Antibody variants against zebrafish laminin gamma-1

A tyrosine, flanked by an acidic pair on one side and a phenylalanine on the other, marks a loop in this segment of laminin subunit gamma-1 from Danio rerio.

The target sequence was: RDDEGWKGKQRDDSSVPVQWSPSSGEISLISEDYFPIYFVAPDKFLHNQLLSYGQNLTLNFRIQRHDARLSAEDVVLEGSGLRVAVPLIAQGNSYPGEETQTFVFRLHDTTDYPWRPTIKHADFQKLLYNLTSIMIRGTYSAQSAGYLDNVSLVTARRGPGTPARWVEK

The starting antibody Fv was: VH: QVQLQESGPGLVKPSETLSLTCTVSGFSLTDYYVHWIRQPPGKGLEWIGYIYYSGSTNYNPSLKSRVTISKDTSKNQVSLKLSSVTAADTAVYYCARLDFYWGYFDYWGQGTTVTVSS VL: DIVMTQSPDSLAVSLGERATINCKSSQSVSDEVAWYQQKPGQPPKLLINDASDRESGVPDRFSGSGYGTDFTLTISSLQAEDVAVYYCQQYYSTPRTFGQGTKLEIK

This is the structural model for those sequences.
């Protein structure tokens, strides 16, 4: 079994098993109840992720049904005691469907669909400096499954060569 | 036309089991959940619970030890049993249809009054 | 359990005037609040979902707002048929819970 450490959680903090498909390489959450179940990211996506500030969180996602009803809290970040969230269609993303789509969320405090609540530039960086949770909502109705794959945090590009001090001396 | 109708005995003796049936029409129990909600005289609404498609149940923790909800999809019926009743269980009992995607109730039955009295 | 607290418990408003009913949750429920109207001797009727989305067939004078913990139902011009008890309900987390109700009367 290779869910890569992803966990499932409801809003009341109760645990739900994440399912893994060897044939598709996807992980999934299945709901019999309305209450959303979230994919919770493992440690490799957490802690100091400041290099992703101003860059993208990307994920591949599909749902079992056409008619997802989104919320204000479909993607949730927590860090340094701060919490922000966005709906899945934030920042120009399309509605999820039965075919896998790539969703892109810019990790920045000034975007067309800003993270809620609005926090200062420095606080968004502070959140990413000690990132403690990434939650991606997997279920969108009482008889729904969500399928997640290919989550990545894009990092700021590093320039080639040595530090300026090295070169100058 | 979506309809829900509660039925059952209106008078139940203390310590006995209250038993109610909700009969639905205009929709299928394979597509929508039906919940039980009650309202004591002159008081507010209390959610009781429902049964999932799988046969698992979700009950209000305050009532969980005494509640059994079951369904018969072929008869379009959802049933409620509440054991060991007391005067505190006197209420109007409603069944209500859960919206397909969300946690609110778009259609309600007329309600049936249950009085717990010797 | 998430507690939904309504205010006021009762309210008297003159015909044609604005009525405002508040609902406060014990923790954030984002926008996942519904409002119901219950007229005497009748079951509750759904008015508003997702804090602000009016159900089909509900008159335009009913409106809802709020996010997080503070929610408001507004009737912009009270009509005689609006005499009822109004309930808010959260569906953010189990168990679903209702406010205690607000009784609206004609002054």
């Amino acid at each position: 079994r290779d869910d890569e450490g992803w966990k499932g959680k409801q809003r009341d903090d109760s645990s739900v098993p994440v399912q893994w498909s060897p044939s598709s390489g996807e992980i999934s959450l299945i709901s019999e109840d309305y209450f959303p179940i979230y994919f919770v990211a493992p440690d490799k996506f957490l802690h100091n992720q400041l290099l992703s500030y101003g860059q993208n969180l990307t994920l591949n996602f599909r749902i079992q049904r056409h008619d997802a009803r989104l919320s204000a809290e479909d993607v949730v970040l927590e860090g340094s005691g701060l919490r922000v969230a966005v709906p899945l269609i934030a920042q120009g993303n399309s509605y999820p469907g039965e075919e896998t789509q790539t969703f892109v969320f810019r990790l920045h405090d000034t975007t067309d669909y800003p993270w809620r609540p609005t926090i200062k530039h420095a606080d968004f960086q502070k959140l990413l400096y000690n990132l403690t949770s990434i939650m991606i909502r997997g279920t969108y109705s009482a008889q729904s499954a969500g399928y997640l794959d290919n989550v990545s945090l894009v990092t700021a590009r590093r320039g080639p060569g040595t530090p300026a001090r090295w070169v100058e001396k | 036309q979506v309809q829900l109708q509660e039925s059952g005995p209106g008078l139940v003796k203390p310590s006995e089991t209250l038993s109610l049936t909700c009969t639905v029409s205009g929709f299928s129990l394979t597509d929508y959940y039906v919940h039980w909600i009650r309202q004591p005289p002159g008081k507010g609404l209390e959610w009781i619970g429902y049964i999932y498609y799988s046969g698992s149940t979700n009950y209000n923790p305050s009532l969980k030890s005494r509640v059994t909800i079951s369904k018969d999809t072929s008869k379009n019926q959802v049933s409620l049993k509440l054991s060991s009743v007391t005067a505190a269980d006197t209420a109007v009992y409603y069944c209500a249809r859960l919206d397909f995607y969300w946690g609110y109730f778009d259609y309600w039955g007329q309600g049936t009054t249950v009085t717990v009295s010797s | 359990d998430i507690v939904m607290t309504q205010s006021p418990d009762s309210l008297a408003v003159s015909l044609g005037e604005r009525a405002t009913i508040n609902c406060k949750s014990s923790q954030s429920v984002s926008d996942e609040v519904a409002w119901y109207q219950q007229k005497p001797g009748q079951p509750p009727k759904l008015l508003i979902n997702d804090a602000s989305d009016r159900e089909s067939g509900v008159p335009d004078r009913f409106s809802g707002s709020g996010y997080g913990t503070d929610f408001t139902l507004t009737i912009s011009s009270l009509q005689a048929e609006d005499v009822a008890v109004y309930y808010c309900q959260q569906y953010y987390s189990t168990p679903r819970t209702f406010g205690q109700g607000t009784k609206l009367e004609i002054k």

All structures and changes in binding were computed, and none was checked by measurement. Numbering is sequential along each chain, with binder residues labelled heavy or light. Each candidate was compared with the parent sequence, the best design at that point. The starting antibody had no reliably predicted position on the target.

The first candidate combined heavy S56K with light R96L and fared as poorly as the start in the prediction. Adding a charge to CDR-H2 while removing one from CDR-L3 left the binding mode undefined.

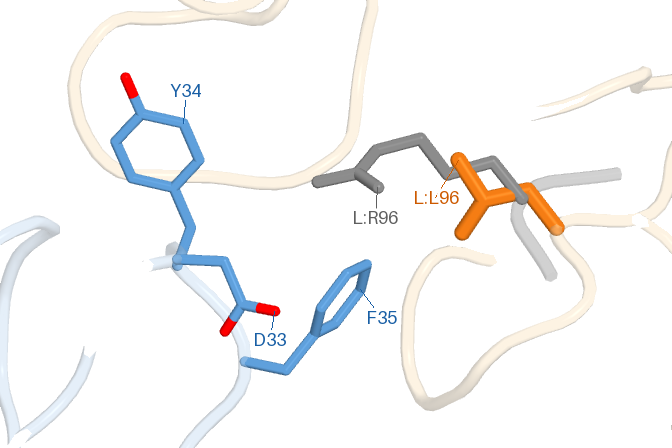
Light R96L is shown with the old side chain gray, the new one orange, and target Asp33, Tyr34 and Phe35 blue. These views use one predicted model apiece and draw its polar contacts as dashes; only those that persist from model to model count as bonds in the text.

Heavy Y33N and Y101N with light N49D brought no predicted gain either. Two loop tyrosines became small amides and a framework position became acidic, but no settled complex emerged.

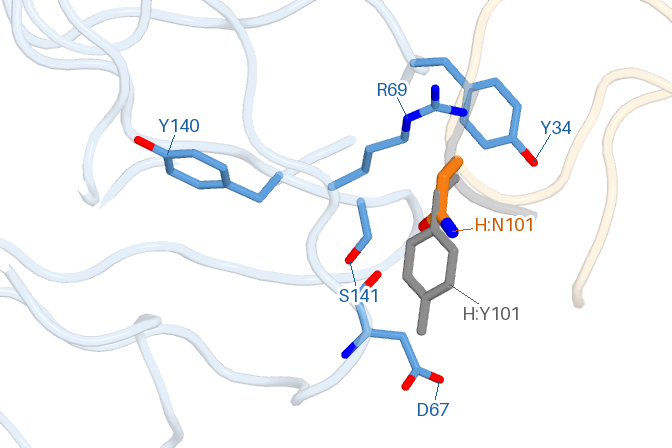
Heavy Y101N is shown with target Tyr34, Asp67, Arg69 and Ser141.

With heavy S56K and light T94R and R96L, the modelled interface improved greatly, and this became the parent sequence. In CDR-L3, light Arg94 formed a salt bridge with target Asp33, hydrogen-bonded to target Gln10 and lay against target Phe35, as did light Leu96. Heavy Lys56 made no lasting contact. Only T94R separated this from the first candidate, so the arginine was decisive in this background, probably because it offered both reach and a charge complementary to the acidic loop.

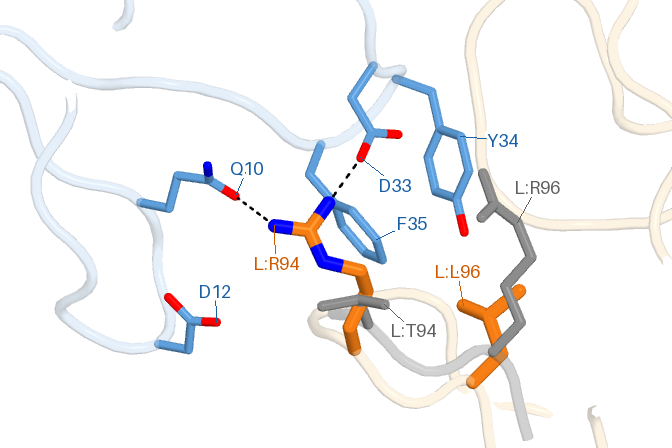
Light T94R and R96L are shown with target Gln10, Asp33, Tyr34 and Phe35.

Heavy Y53H, K56S and D99Y were together predicted to be harmless, and the parent sequence stayed. Heavy His53 rested on target Gln143 as the tyrosine had, and heavy position 56 remained disengaged. In CDR-H3, heavy Tyr99 hydrogen-bonded to target Arg69, which the aspartate had only grazed, but heavy Tyr101 lost target Asp67, perhaps cancelling the gain.

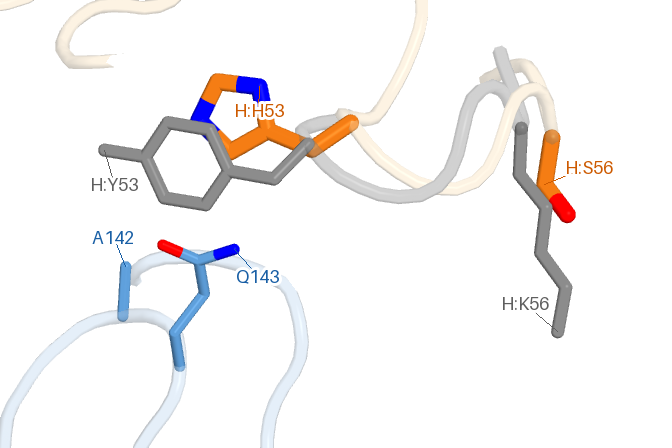
Heavy Y53H and K56S are shown with target Ala142 and Gln143.

The predicted effect of heavy F100P alone was neutral, and it was not kept. The CDR-H3 phenylalanine had leaned on target Arg65, whereas proline merely brushed target Ala142. A new hydrogen bond from heavy Tyr101 to target Arg65 may have compensated.

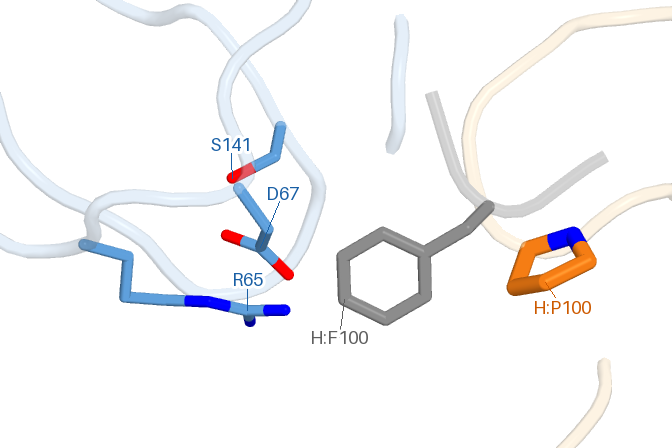
Heavy F100P is shown with target Arg65, Asp67 and Ser141.

Heavy Y33W, in CDR-H1, came out behind in the prediction and was dropped. The tyrosine had touched target Glu32 and hydrogen-bonded to its backbone. Tryptophan lay on target Ala142 instead, while heavy Tyr52 and Ser54 lost hydrogen bonds to target Asp33 and Glu32, respectively. Although heavy Tyr52 found other partners, the larger ring, lacking a hydroxyl, seemed a poorer fit for the acidic loop.

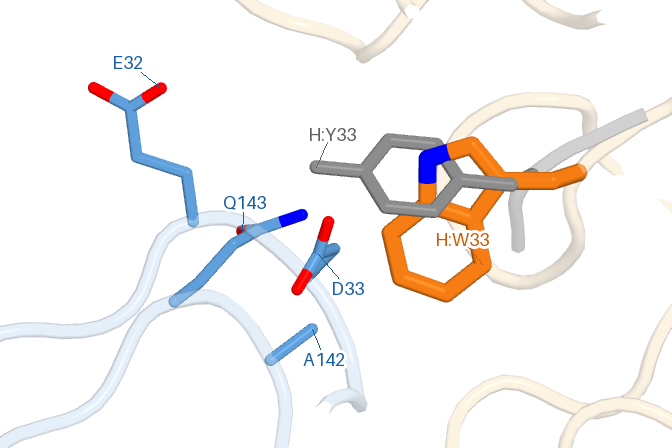
Heavy Y33W is shown with target Glu32, Asp33, Ala142 and Gln143.

Heavy Y50H with Y101N was predicted to be harmful and was also discarded. Histidine lost the hydrogen bond from heavy Tyr50 to target Asp33. Asparagine kept target Ser141 and bonded to the backbone of target Ala142, but gave up the hold of heavy Tyr101 on target Asp67 and Arg69. Shorter reach at either position could have been responsible.

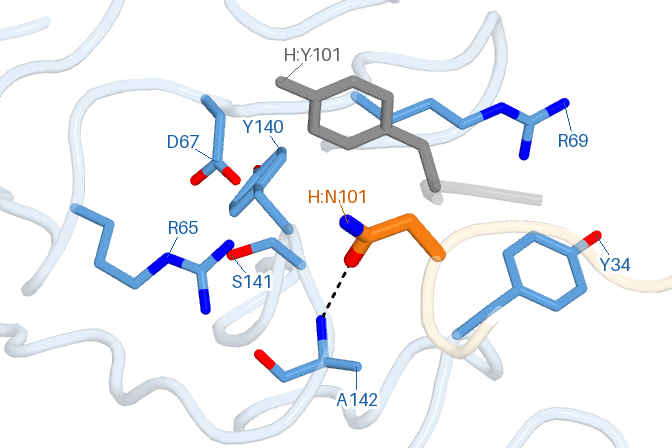
Heavy Y101N is shown with target Asp67, Arg69, Ser141 and Ala142.

Light E55F with L96H came out ahead in the prediction, and both were carried forward. Light position 55, in CDR-L2, had no stable contact before or after. Where light Leu96 had touched target Phe35, histidine lay against target Tyr34 and hydrogen-bonded to it, and heavy Tyr33 and Tyr50 closed around the same ring. A polar ring suits a tyrosine partner, making L96H the likelier cause, though this pair did not isolate it.

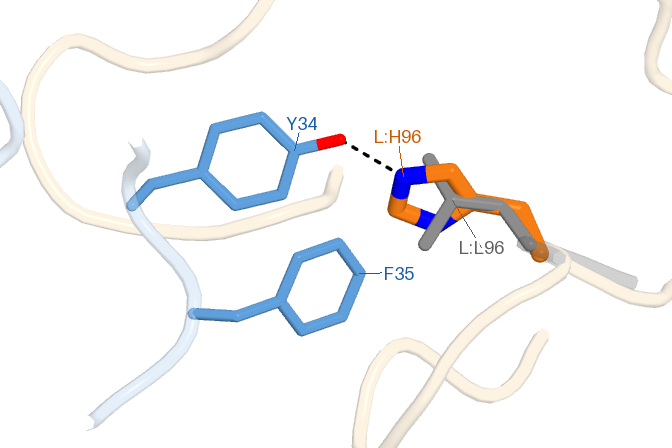
Light L96H is shown with target Tyr34 and Phe35.

Heavy D31E and K56S with light F55E and S93K left the prediction level, and none was retained. Heavy Lys56 had by now formed a salt bridge with target Glu32, which serine lost. Light Lys93 settled against target Arg11, which serine had only skimmed, and light Asn49 and Asp53 picked up target Arg69. Heavy position 31 and light position 55 stayed unengaged. Gains and losses may have balanced.

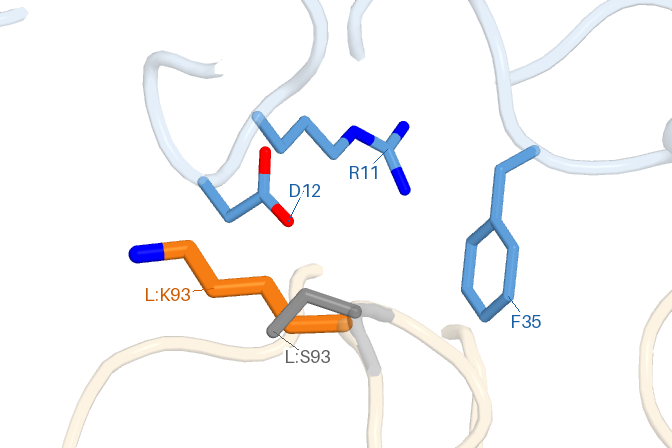
Light S93K is shown with target Arg11, Asp12 and Phe35.

Heavy Y53H with light S52D, D53T and F55E also came out about even in the prediction, leaving the parent sequence in place. Heavy His53 added a hydrogen bond to target Gln143, while heavy Tyr33 slipped off target Tyr34. None of the mutated CDR-L2 positions held the target before or after.

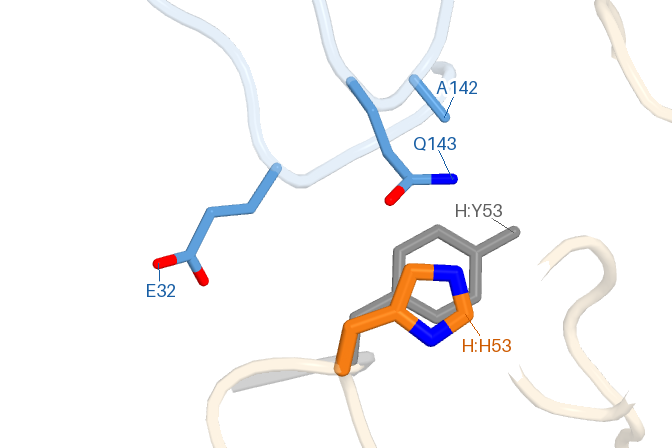
Heavy Y53H is shown with target Glu32, Ala142 and Gln143.

Heavy D31E with K56S was predicted to be harmless, without displacing the parent sequence. Neither acid at heavy position 31 engaged the target. The salt bridge from heavy Lys56 to target Glu32 disappeared, so it seemed dispensable in this setting.

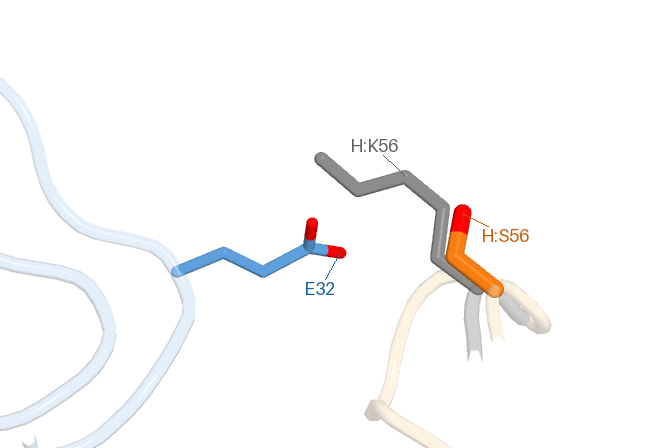
Heavy K56S is shown with target Glu32.

When heavy Y53H and F100P were combined, the modelled interface deteriorated and the candidate was set aside. Histidine kept target Gln143, and proline traded the phenylalanine's contact with target Arg65 for a backbone hydrogen bond to target Ala142. Heavy Tyr33 left target Tyr34, and light Tyr92 lost its hydrogen bond to target Arg83. Both mutations had been tolerated earlier, so the cost may have come from pairing them, or from a stiffer CDR-H3 suiting this parent sequence less well.

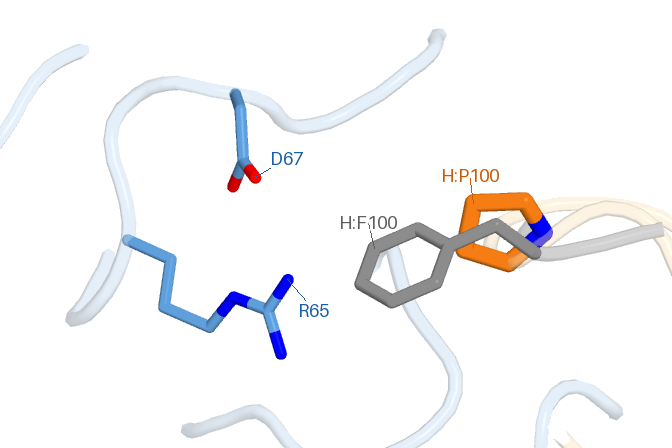
Heavy F100P is shown with target Arg65 and Asp67.

For heavy K56S with light F55E and H96L, the predicted effect was negative, and the parent sequence stood. Leucine returned to target Phe35, and target Tyr34 lost both the histidine's hydrogen bond and its contacts with heavy Tyr33, His35 and Tyr50. Since the other two mutations had already been tolerated together, this pointed to light His96 as the residue organizing that aromatic pocket.

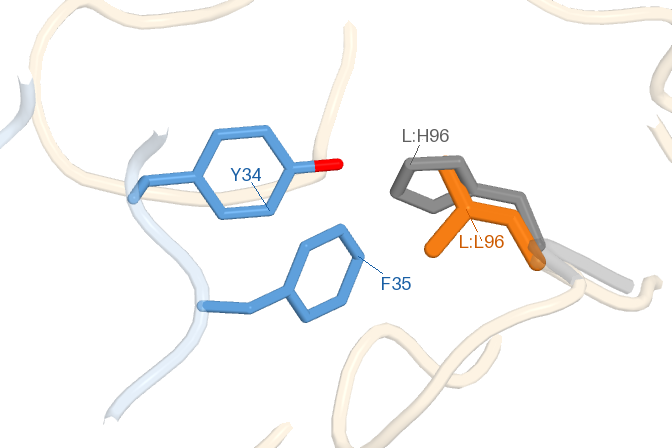
Light H96L is shown with target Tyr34 and Phe35.

Heavy V34I, Y53H and D99Y with light D53T were predicted to be helpful, and all four entered the parent sequence. Heavy His53 stayed on target Gln143, but the other three had no persistent contact, and the salt bridge between heavy Asp99 and target Arg69 was lost. Heavy Tyr33 and Tyr101 gained target Ala142, while heavy Tyr33 and Tyr50 lost hydrogen bonds to the acidic loop. These contacts did not explain the gain, and no single mutation could be credited.

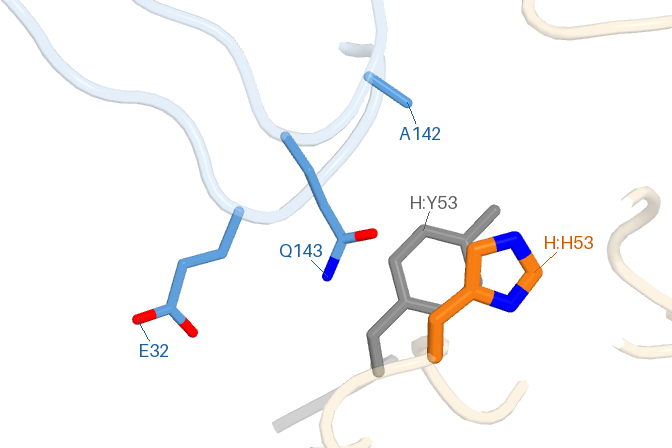
Heavy Y53H is shown with target Glu32, Ala142 and Gln143.

Heavy K56S with light S93K made little predicted difference and was not adopted. Light Lys93 again lay against target Arg11. Meanwhile, serine gave up the salt bridge from heavy Lys56 to target Glu32, and heavy Tyr52 lost its contact with that glutamate and its hydrogen bond to target Asp33.

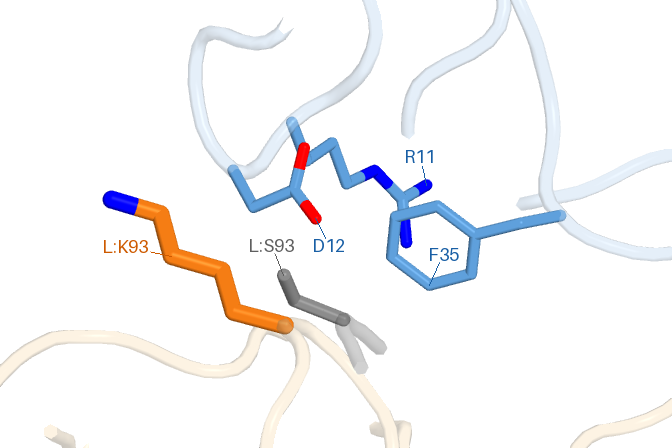
Light S93K is shown with target Arg11, Asp12 and Phe35.

With light S93K alone, the modelled interface improved, and the mutation was kept. Serine had scarcely reached target Arg11, Asp12 and Phe35, whereas the longer lysine lay along the first two and the residue hydrogen-bonded to the arginine's backbone. Heavy Tyr33 and Tyr50 regained their hydrogen bonds, and light Glu32 formed a salt bridge with target Arg69. Comparison with the preceding candidate suggested that heavy Lys56 mattered here, although its removal had been tolerated before.

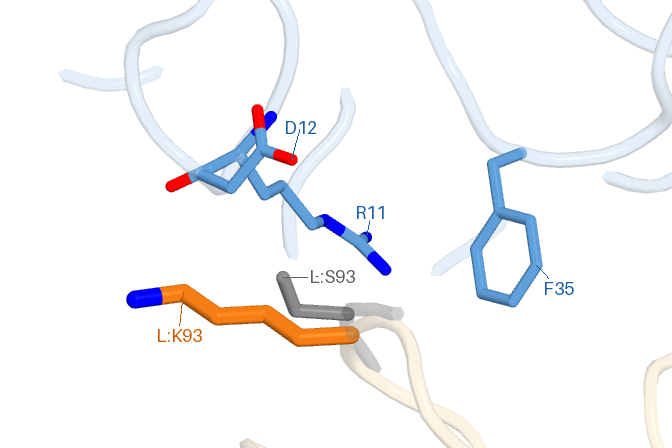
Light S93K is shown with target Arg11, Asp12 and Phe35.

This last candidate was the best overall, far ahead of the start in the prediction and with a confidently modelled interface. It carried heavy V34I, Y53H, S56K and D99Y, and light D53T, E55F, S93K, T94R and R96H.

Its sequence was: VH: QVQLQESGPGLVKPSETLSLTCTVSGFSLTDYYIHWIRQPPGKGLEWIGYIYHSGKTNYNPSLKSRVTISKDTSKNQVSLKLSSVTAADTAVYYCARLYFYWGYFDYWGQGTTVTVSS VL: DIVMTQSPDSLAVSLGERATINCKSSQSVSDEVAWYQQKPGQPPKLLINDASTRFSGVPDRFSGSGYGTDFTLTISSLQAEDVAVYYCQQYYKRPHTFGQGTKLEIK

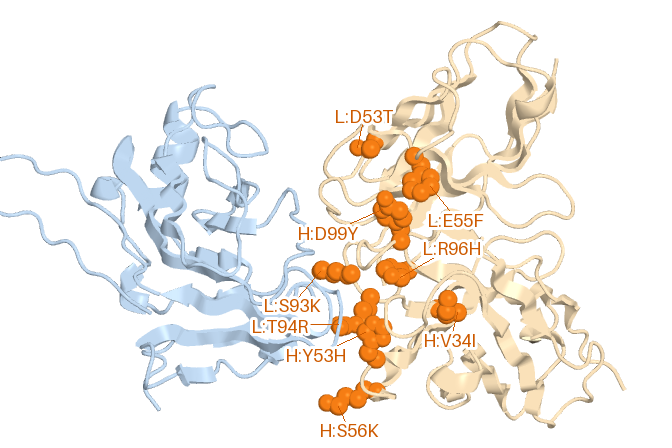
The final complex is shown with the target pale blue, the binder pale orange, and side chains that differ from the start as orange spheres.

The predictions favored a binder built around the target loop from Glu32 to Phe35. Its acids were best met by long positive side chains, above all light Arg94 at target Asp33 and, less consistently, heavy Lys56 at target Glu32, supported by hydrogen bonds from heavy Tyr33, Tyr50, Tyr52 and Ser54. Target Tyr34 was best served by a small polar ring, light His96, in a pocket completed by heavy Tyr33, His35, Tyr50, Leu98 and Tyr101. Nearby, lysine was preferred to serine at light position 93, joining light Tyr92 and Glu32 around target Arg11. The predictions disfavored tryptophan at heavy position 33, a return to leucine at light position 96, shortening heavy Tyr50 and Tyr101 together, and pairing heavy F100P with Y53H.